The target is the HPt domain-containing protein of Magnetofaba australis.

Target sequence: MQFFDFEDFAMSDIERANIEARIDEEVARDLLGAVGRRVFEDLLGRFEQSVDEGVAEIEQMAHEARWRDCAARLHRMAGGAEQFGMVAMAARARELDHQTHDGSAWSILAPELAALKHGADDDLKTLRALASLLAPQ

Starting binder sequence: DQLERNRRVFRRIFRYFDLSEPVEAPMRALARADDPEEREAAIRELKRVLESFPDSYDELALMLDGMEENLRRLRA

Predicted starting complex, target first:
Amino acid sequence: MQFFDFEDFAMSDIERANIEARIDEEVARDLLGAVGRRVFEDLLGRFEQSVDEGVAEIEQMAHEARWRDCAARLHRMAGGAEQFGMVAMAARARELDHQTHDGSAWSILAPELAALKHGADDDLKTLRALASLLAPQ
Amino acid sequence: DQLERNRRVFRRIFRYFDLSEPVEAPMRALARADDPEEREAAIRELKRVLESFPDSYDELALMLDGMEENLRRLRA
Repeated sequence: MQFFDFEDFAMSDIERANIEARIDEEVARDLLGAVGRRVFEDLLGRFEQSVDEGVAEIEQMAHEARWRDCAARLHRMAGGAEQFGMVAMAARARELDHQTHDGSAWSILAPELAALKHGADDDLKTLRALASLLAPQ
Repeated sequence: DQLERNRRVFRRIFRYFDLSEPVEAPMRALARADDPEEREAAIRELKRVLESFPDSYDELALMLDGMEENLRRLRA
């Protein structure tokens, strides 16, 4: 378990710096404050599912050499990440989007996509922890 | 205030989904609304416009429902 589990709401300076490098907290706070915690967490779950499905779809489309479809899916994933302030994930997805337009080989895309998924999972845990901290029930 | 936050969030999301121009008129009406009836009318028009963009509609509708519920709770 990383430093951001639900049992430890106190954050070190290192943990906060890591969050700020990956997540624009002001964007996340605005969304949370606009829609409330229940809807915010529902949206996070929908995005998590969308990422899982997107990774599988991109893998299949890459095996079919459907590179423009891969790029389009990455573009949509970047937009979804931005609404939560997941700036690092969004930037990475947009970089992969651009690389896929250049006809990247699967051997290059596969590890990048795996890293994207792993980072997204960590960021989603962070956003759930922030929602608990900022809008306690 | 909460209405300003909601407008800021809407503008950000609409930019991400390339919807800023289609929603300009209902968003302006929402910003000018003086009472709950005008506000609800602007929100209805916003939803009507968004229905013509089905790729994003389910997610946007969920957000709008959340904003409406949250506004009701906070106004109390």

All structures and binding effects described here are computed predictions, and none comes from measurement.

## Design 1: R5H, L62N, G66Y

With the replacements R5H, L62N and G66Y, the binder is predicted to bind far less strongly than the starting design, the first incumbent. In the incumbent, R5 of helix 1 forms a salt bridge with target D30 and lies against G33 and A34. On helix 4, L62 nestles among target V39, D42, L43 and R46, while G66 grazes A34, V35 and V39. The variant has no reliable placement. Lost charge, lost hydrophobic contact and added bulk could each contribute.

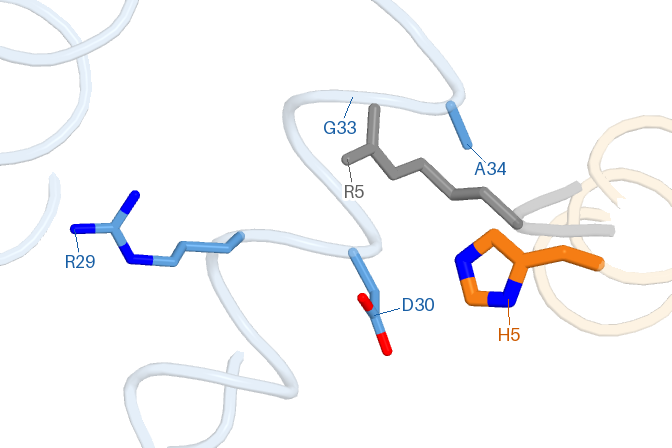
R5H near target R29, D30, G33 and A34, with the old side chain gray, the new one orange and target residues blue. Each close-up shows one of several predicted models, with close polar atoms joined by dashes; only those that persist from model to model count as bonds in the text.

## Design 2: I13F, Y16E, N70H

If I13F, Y16E and N70H were made, binding would probably be severely compromised. In helix 1, I13 has no lasting target contact and Y16 rests against target Q83. N70, in helix 4, hydrogen-bonds to the target backbone at G33 and A34. Glutamate removes an aromatic surface and histidine changes the hydrogen-bonding geometry, but with no dependable model of the complex, the causes cannot be separated.

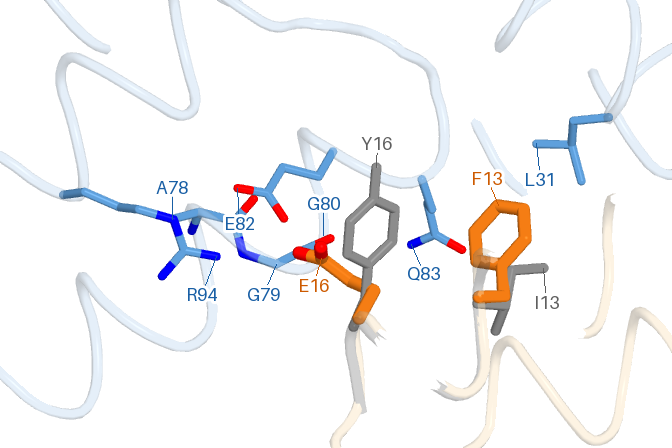
Y16E and I13F, laid onto the earlier pose, near target L31, G79, E82 and Q83.

## Design 3: R5A, G66Y

Compared with the incumbent, the binder carrying R5A and G66Y shows a large loss of predicted affinity. No convincing pose emerges. Alanine cannot reproduce the salt bridge to target D30, and tyrosine puts a large ring where glycine lets helix 4 approach target V35 and V39. G66Y is shared with design 1, which makes crowding plausible, although both designs also remove R5.

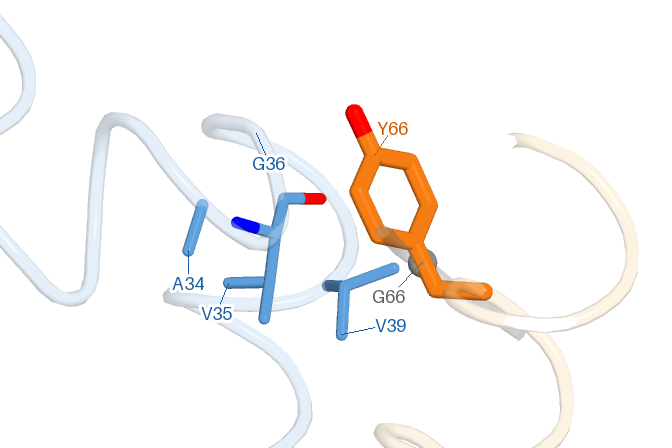
G66Y near target A34, V35, G36 and V39.

## Design 4: R12H, N70S

Carrying R12H and N70S, the modelled complex appears far less stable than the incumbent's. R12 in helix 1 normally lies along target V27 and pairs with D30, whereas histidine is shorter and mostly neutral. Serine may likewise be too short for the hydrogen bonds that N70 makes to the target backbone. The binding geometry becomes uncertain, and either replacement could be responsible.

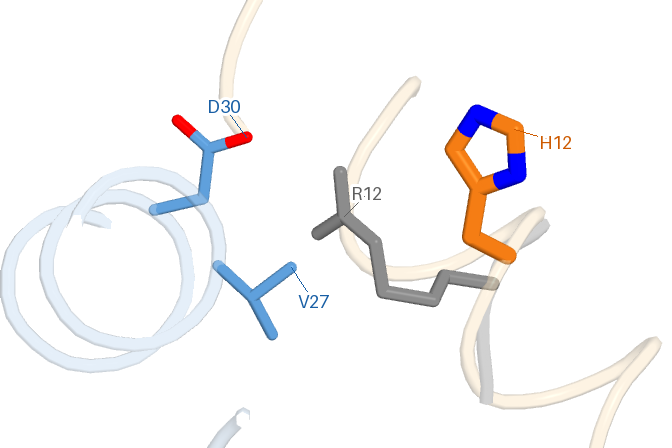
R12H, laid onto the earlier pose, near target V27 and D30.

## Design 5: Y57F

The predicted effect of Y57F is sharply reduced engagement of the target. Y57 sits in a binder loop without steady target contact, yet removing its hydroxyl leaves no trustworthy pose. The contacts do not explain this. The hydroxyl may help organize the binder itself.

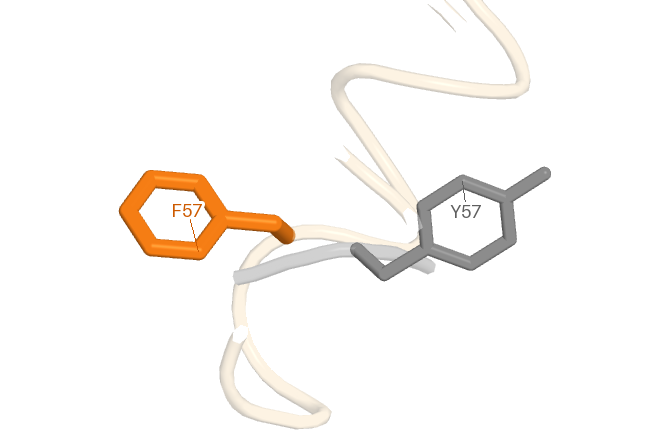
Y57F, laid onto the earlier pose, with no target residue close enough to draw.

## Design 6: R15D, A61L

Given R15D in helix 1 and A61L in helix 4, the binder is expected to bind more strongly. Neither position touches the target steadily, before or after. Elsewhere, binder N6 gains contact with target A34, E59 with L43, and M63 with V35, while R5 loses its close fit against D30, G33 and A34. This suggests a shift in how the helices sit, attributable to neither replacement alone. This design becomes the incumbent.

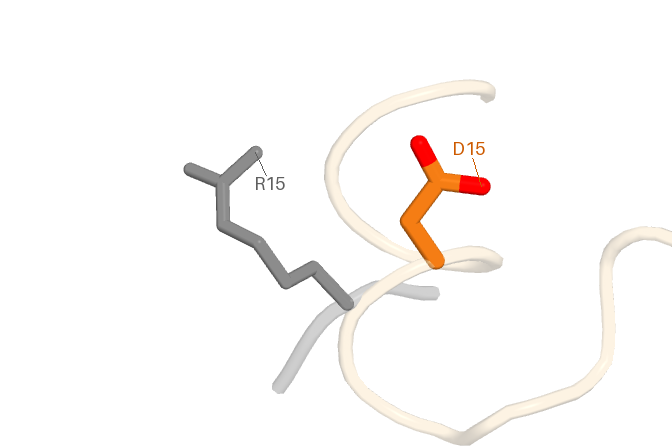
R15D, with no target residue close enough to draw.

## Design 7: V9K, E59W

Making V9K and E59W would probably weaken binding greatly. V9 in helix 1 fits against target D30, L31 and A34, and E59 in helix 4 lies beside target L43 and R46. Lysine brings charge into a largely nonpolar contact, despite the nearby aspartate, and tryptophan adds considerable bulk. Either might explain why the variant cannot be placed reliably.

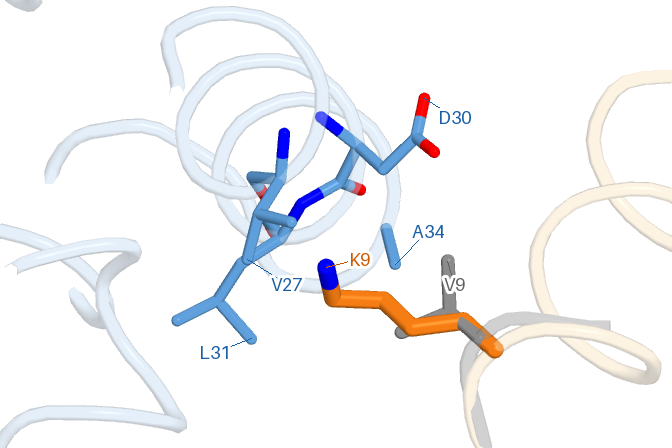
V9K, laid onto the earlier pose, near target V27, D30, L31 and A34.

## Design 8: N6S, M63L

Relative to the incumbent, the binder with N6S and M63L loses much of its predicted affinity. N6 in helix 1 touches target A34, and M63 in helix 4 reaches target V35 and L43. Both new side chains are shorter and may fall short of these partners, though the pose is too uncertain to show it.

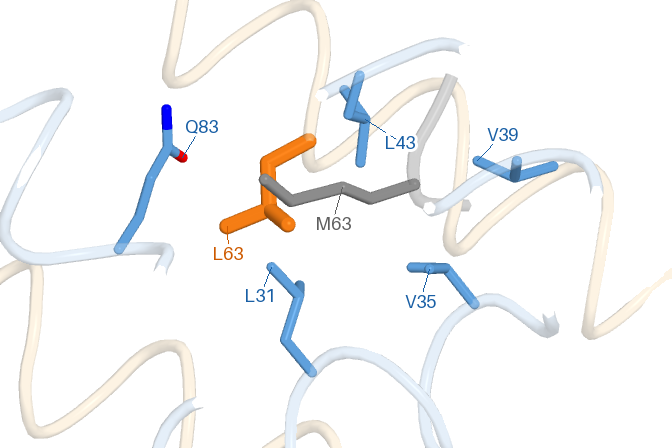
M63L near target L31, V35, V39, L43 and Q83.

## Design 9: S56P

With S56P, the computed complex appears less stable than the incumbent's. Neither residue at this loop position holds a target contact. Binder R5 regains contact with target D30 and R8 forms a salt bridge to it, so the contacts do not account for the decline. Proline may restrict the loop unfavorably.

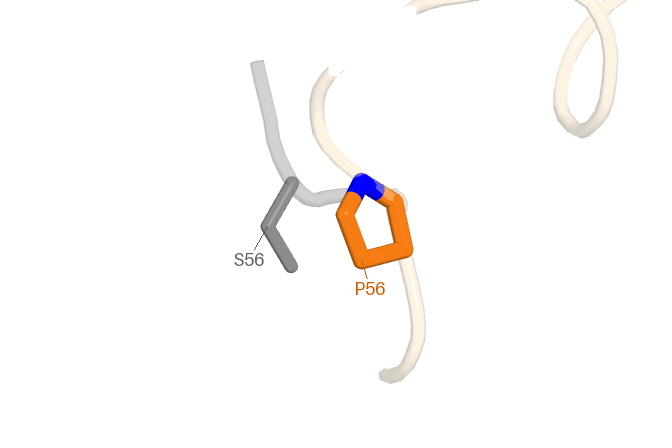
S56P, with no target residue close enough to draw.

## Design 10: L62M, E69K

Under L62M and E69K, both in helix 4, predicted target engagement falls steeply. No clear binding mode remains. Methionine is hydrophobic but lacks the branched shape that L62 presents to target V39, D42, L43 and R46. E69 forms a salt bridge with target R38, which lysine would be expected to repel. The two effects cannot be disentangled.

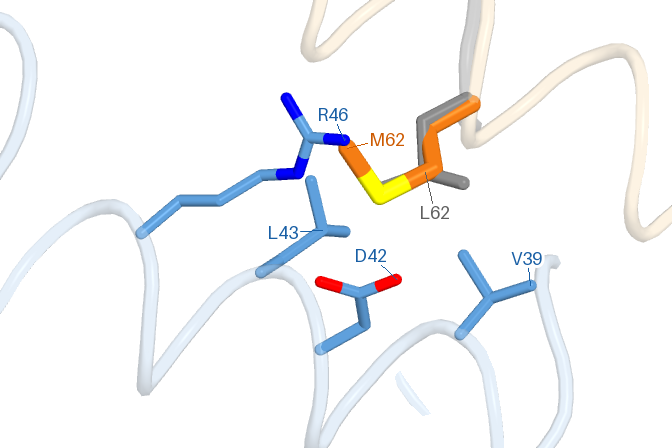
L62M, laid onto the earlier pose, near target V39, D42, L43 and R46.

## Design 11: M63L

Edited by M63L alone, the binder is predicted to bind much less strongly. It again lacks a credible pose, so this replacement could account for design 8 without N6S. Hydrophobicity is apparently insufficient here. The long, flexible methionine probably reaches target V35 and L43 in a way that branched leucine cannot.

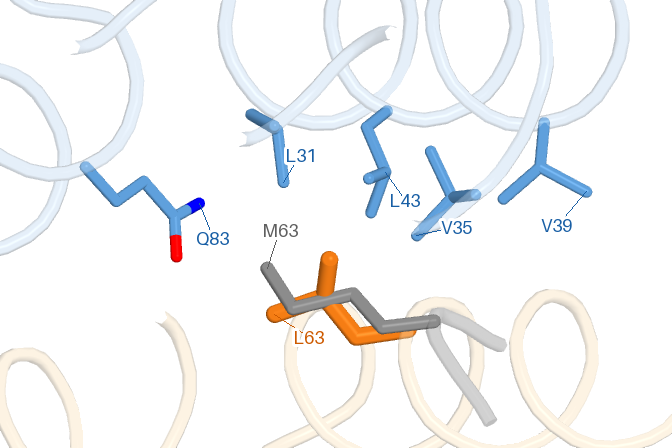
M63L near target L31, V35, V39, L43 and Q83.

## Design 12: D35T, D55E

If binder D35T and D55E were introduced, binding would probably improve. Both lie in loops, and neither the old nor the new residues contact the target consistently. The pair removes a negative charge and lengthens an acidic side chain, but the contacts offer no explanation for the gain. Both replacements pass into the new incumbent.

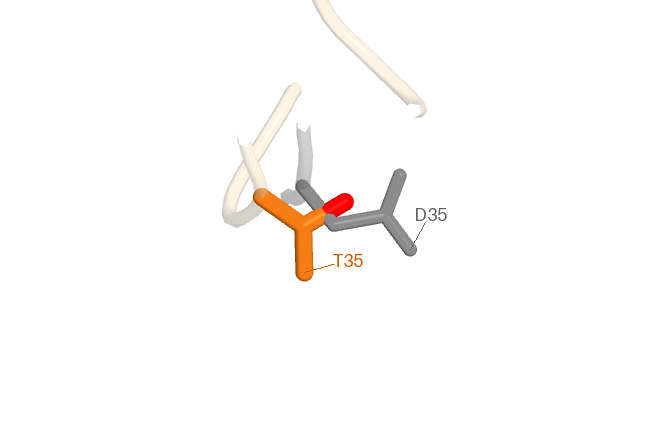
Binder D35T, with no target residue close enough to draw.

## Design 13: E59M, R73Y

Against the incumbent, the binder carrying E59M and R73Y shows a loss of predicted affinity. M59 keeps the contact with target L43 and extends to F84, while position 73, also in helix 4, has no steady partner in either form. Binder V9, however, loses target L31. An added hydrophobic contact need not improve the whole interface.

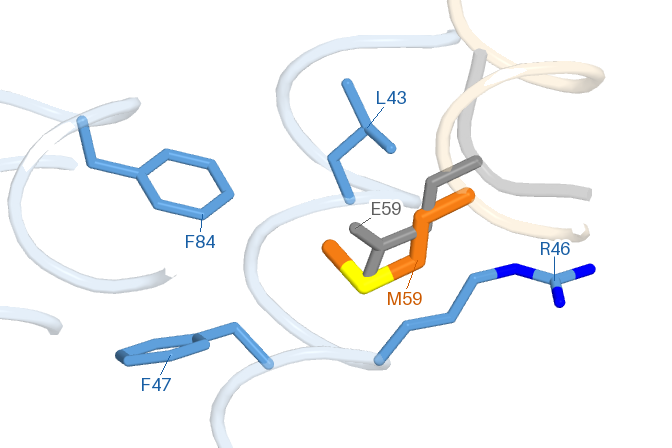
E59M near target L43, R46, F47 and F84.

## Design 14: V9W, E59K

Bearing V9W and E59K, the modelled complex appears much less stable than the incumbent's. The binder finds no well-defined position. Tryptophan may overfill the space V9 occupies beside target D30, L31 and A34, and K59 would put positive charge near target R46. As in design 7, both positions change, so neither can be singled out.

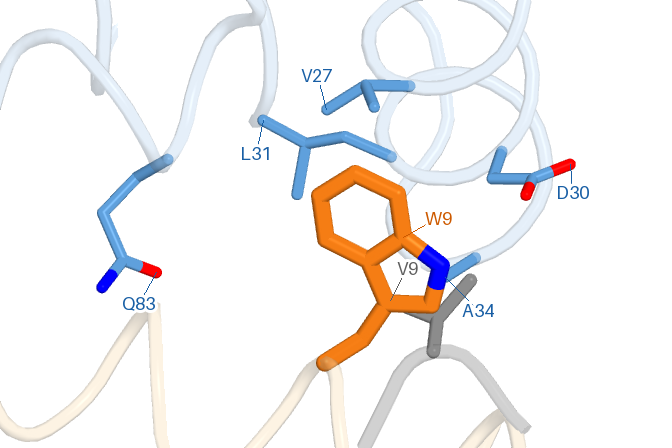
V9W near target V27, D30, L31, A34 and Q83.

## Design 15: E4D, L19P, E59L

Together, E4D, L19P and E59L greatly reduce predicted engagement. Position 4 in helix 1 and position 19 in a loop make no stable target contact either way. L59 meets target R46, where E59 met L43. Binder R5 gains contact with target D30 and G33, and R12 a salt bridge to D30, but N6 loses A34 and M63 loses V35. These exchanges hardly explain so large a decline. Proline may distort the loop.

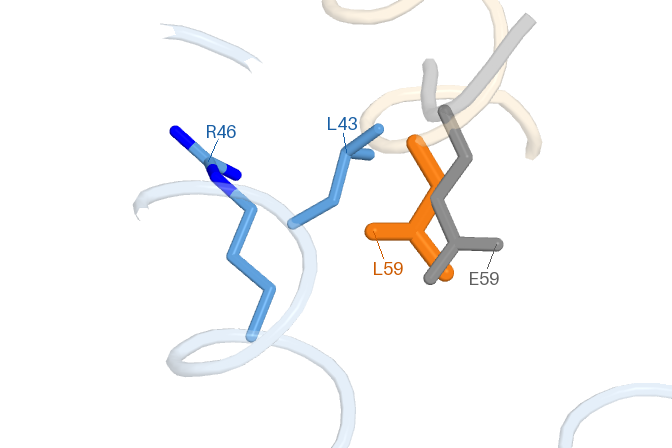
E59L near target L43 and R46.

## Design 16: R39Q, E59L, N70V

With binder R39Q, E59L and N70V, stronger binding is predicted. Position 39, in helix 3, stays out of steady contact. L59 offers target L43 a nonpolar partner, and V70 trades the hydrogen bond to the backbone of target G33 for hydrophobic contact with V35. Binder R5 recovers its salt bridge to target D30 and its fit against D30 and G33, while N6 loses A34 and M63 loses V35.

The better hydrophobic match may help, though no replacement is isolated. E59L also appears in design 15, so its setting evidently matters. All three replacements enter the incumbent.

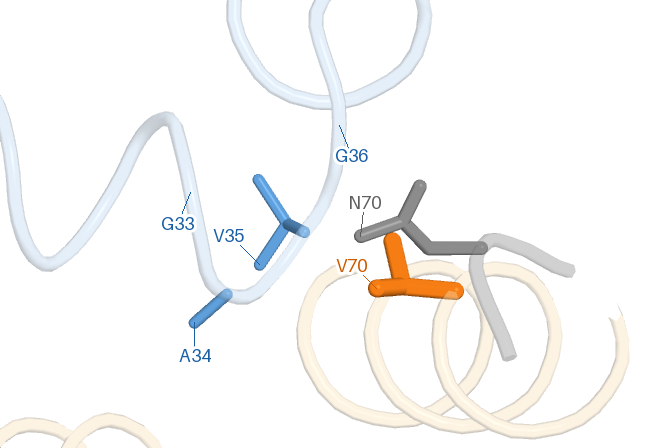
N70V near target G33, A34, V35 and G36.

## Design 17: Y57F, L62I

Introducing Y57F and L62I would probably impair binding severely. The complex cannot be modelled with confidence. Isoleucine branches nearer the backbone than leucine and may fit target V39, D42, L43 and R46 less well. However, the loop replacement Y57F was highly damaging alone in design 5, so this result says little about L62I.

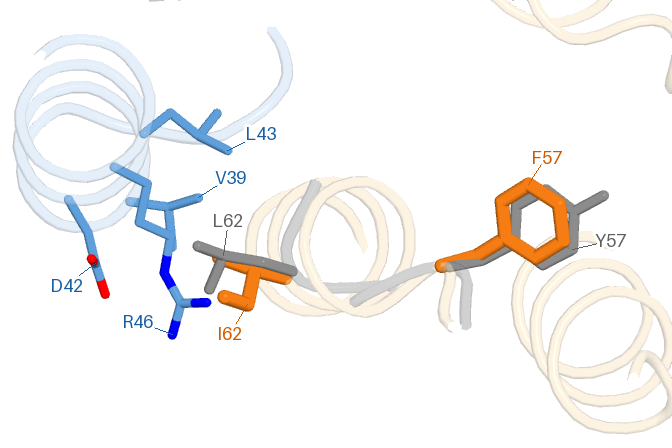
L62I and Y57F, laid onto the earlier pose, near target V39, D42, L43 and R46.

## Design 18: L30M

Compared with the incumbent, the binder carrying L30M shows a gain in predicted affinity. This helix 2 position has no persistent target contact with either side chain. Binder R12 acquires a backbone hydrogen bond with target Q83 and M63 reaches target L31, while V9 loses A34. Methionine may adjust the binder's internal packing and thereby reposition the contacting helices. The replacement is kept.

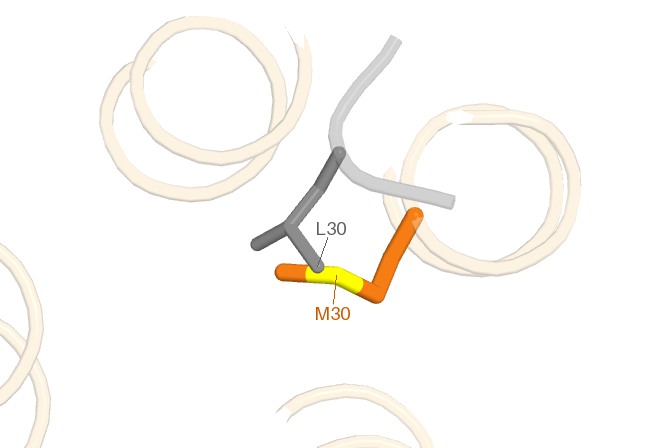
Binder L30M, with no target residue close enough to draw.

## What the predictions favor

The best design overall is design 18, which carries R15D, L30M, D35T, R39Q, D55E, E59L, A61L and N70V. It is predicted to bind far more strongly than the starting binder, with a confidently modelled interface.

Final binder sequence: DQLERNRRVFRRIFDYFDLSEPVEAPMRAMARADTPEEQEAAIRELKRVLESFPESYDLLLLMLDGMEEVLRRLRA

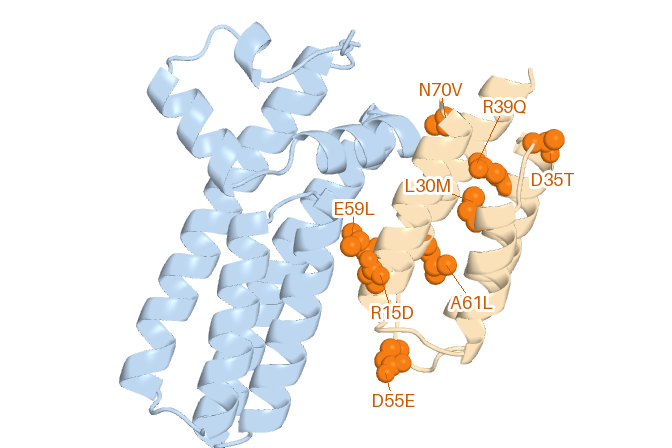
The whole final complex, with the target pale blue, the binder pale orange and side chains that differ from the start as orange spheres.

On helix 1, the predictions favor long, basic side chains around target D30. Binder R8 and R12 form salt bridges to it, while R5 lies across D30, G33 and A34. A compact V9 sits against the same aspartate, and Q2 hydrogen-bonds to the backbone of target G33.

On helix 4, they favor hydrophobic residues of suitable shape. Binder L59, L62 and M63 converge on target L43, with L62 also meeting V39, D42 and R46, and M63 reaching L31. Binder M67 covers target A34, and V70 covers V35.

The clearest replacements to avoid are M63L, Y57F and, less severely, S56P, each unfavorable alone. Combined replacements also caution against shortening R5 or R12, adding bulk at G66, putting large or charged residues at V9, altering L62, and placing lysine at 59 or 69 near the target's arginines. Most retained replacements make no steady target contact, so the predictions also favor tuning the scaffold that holds these two helices in place.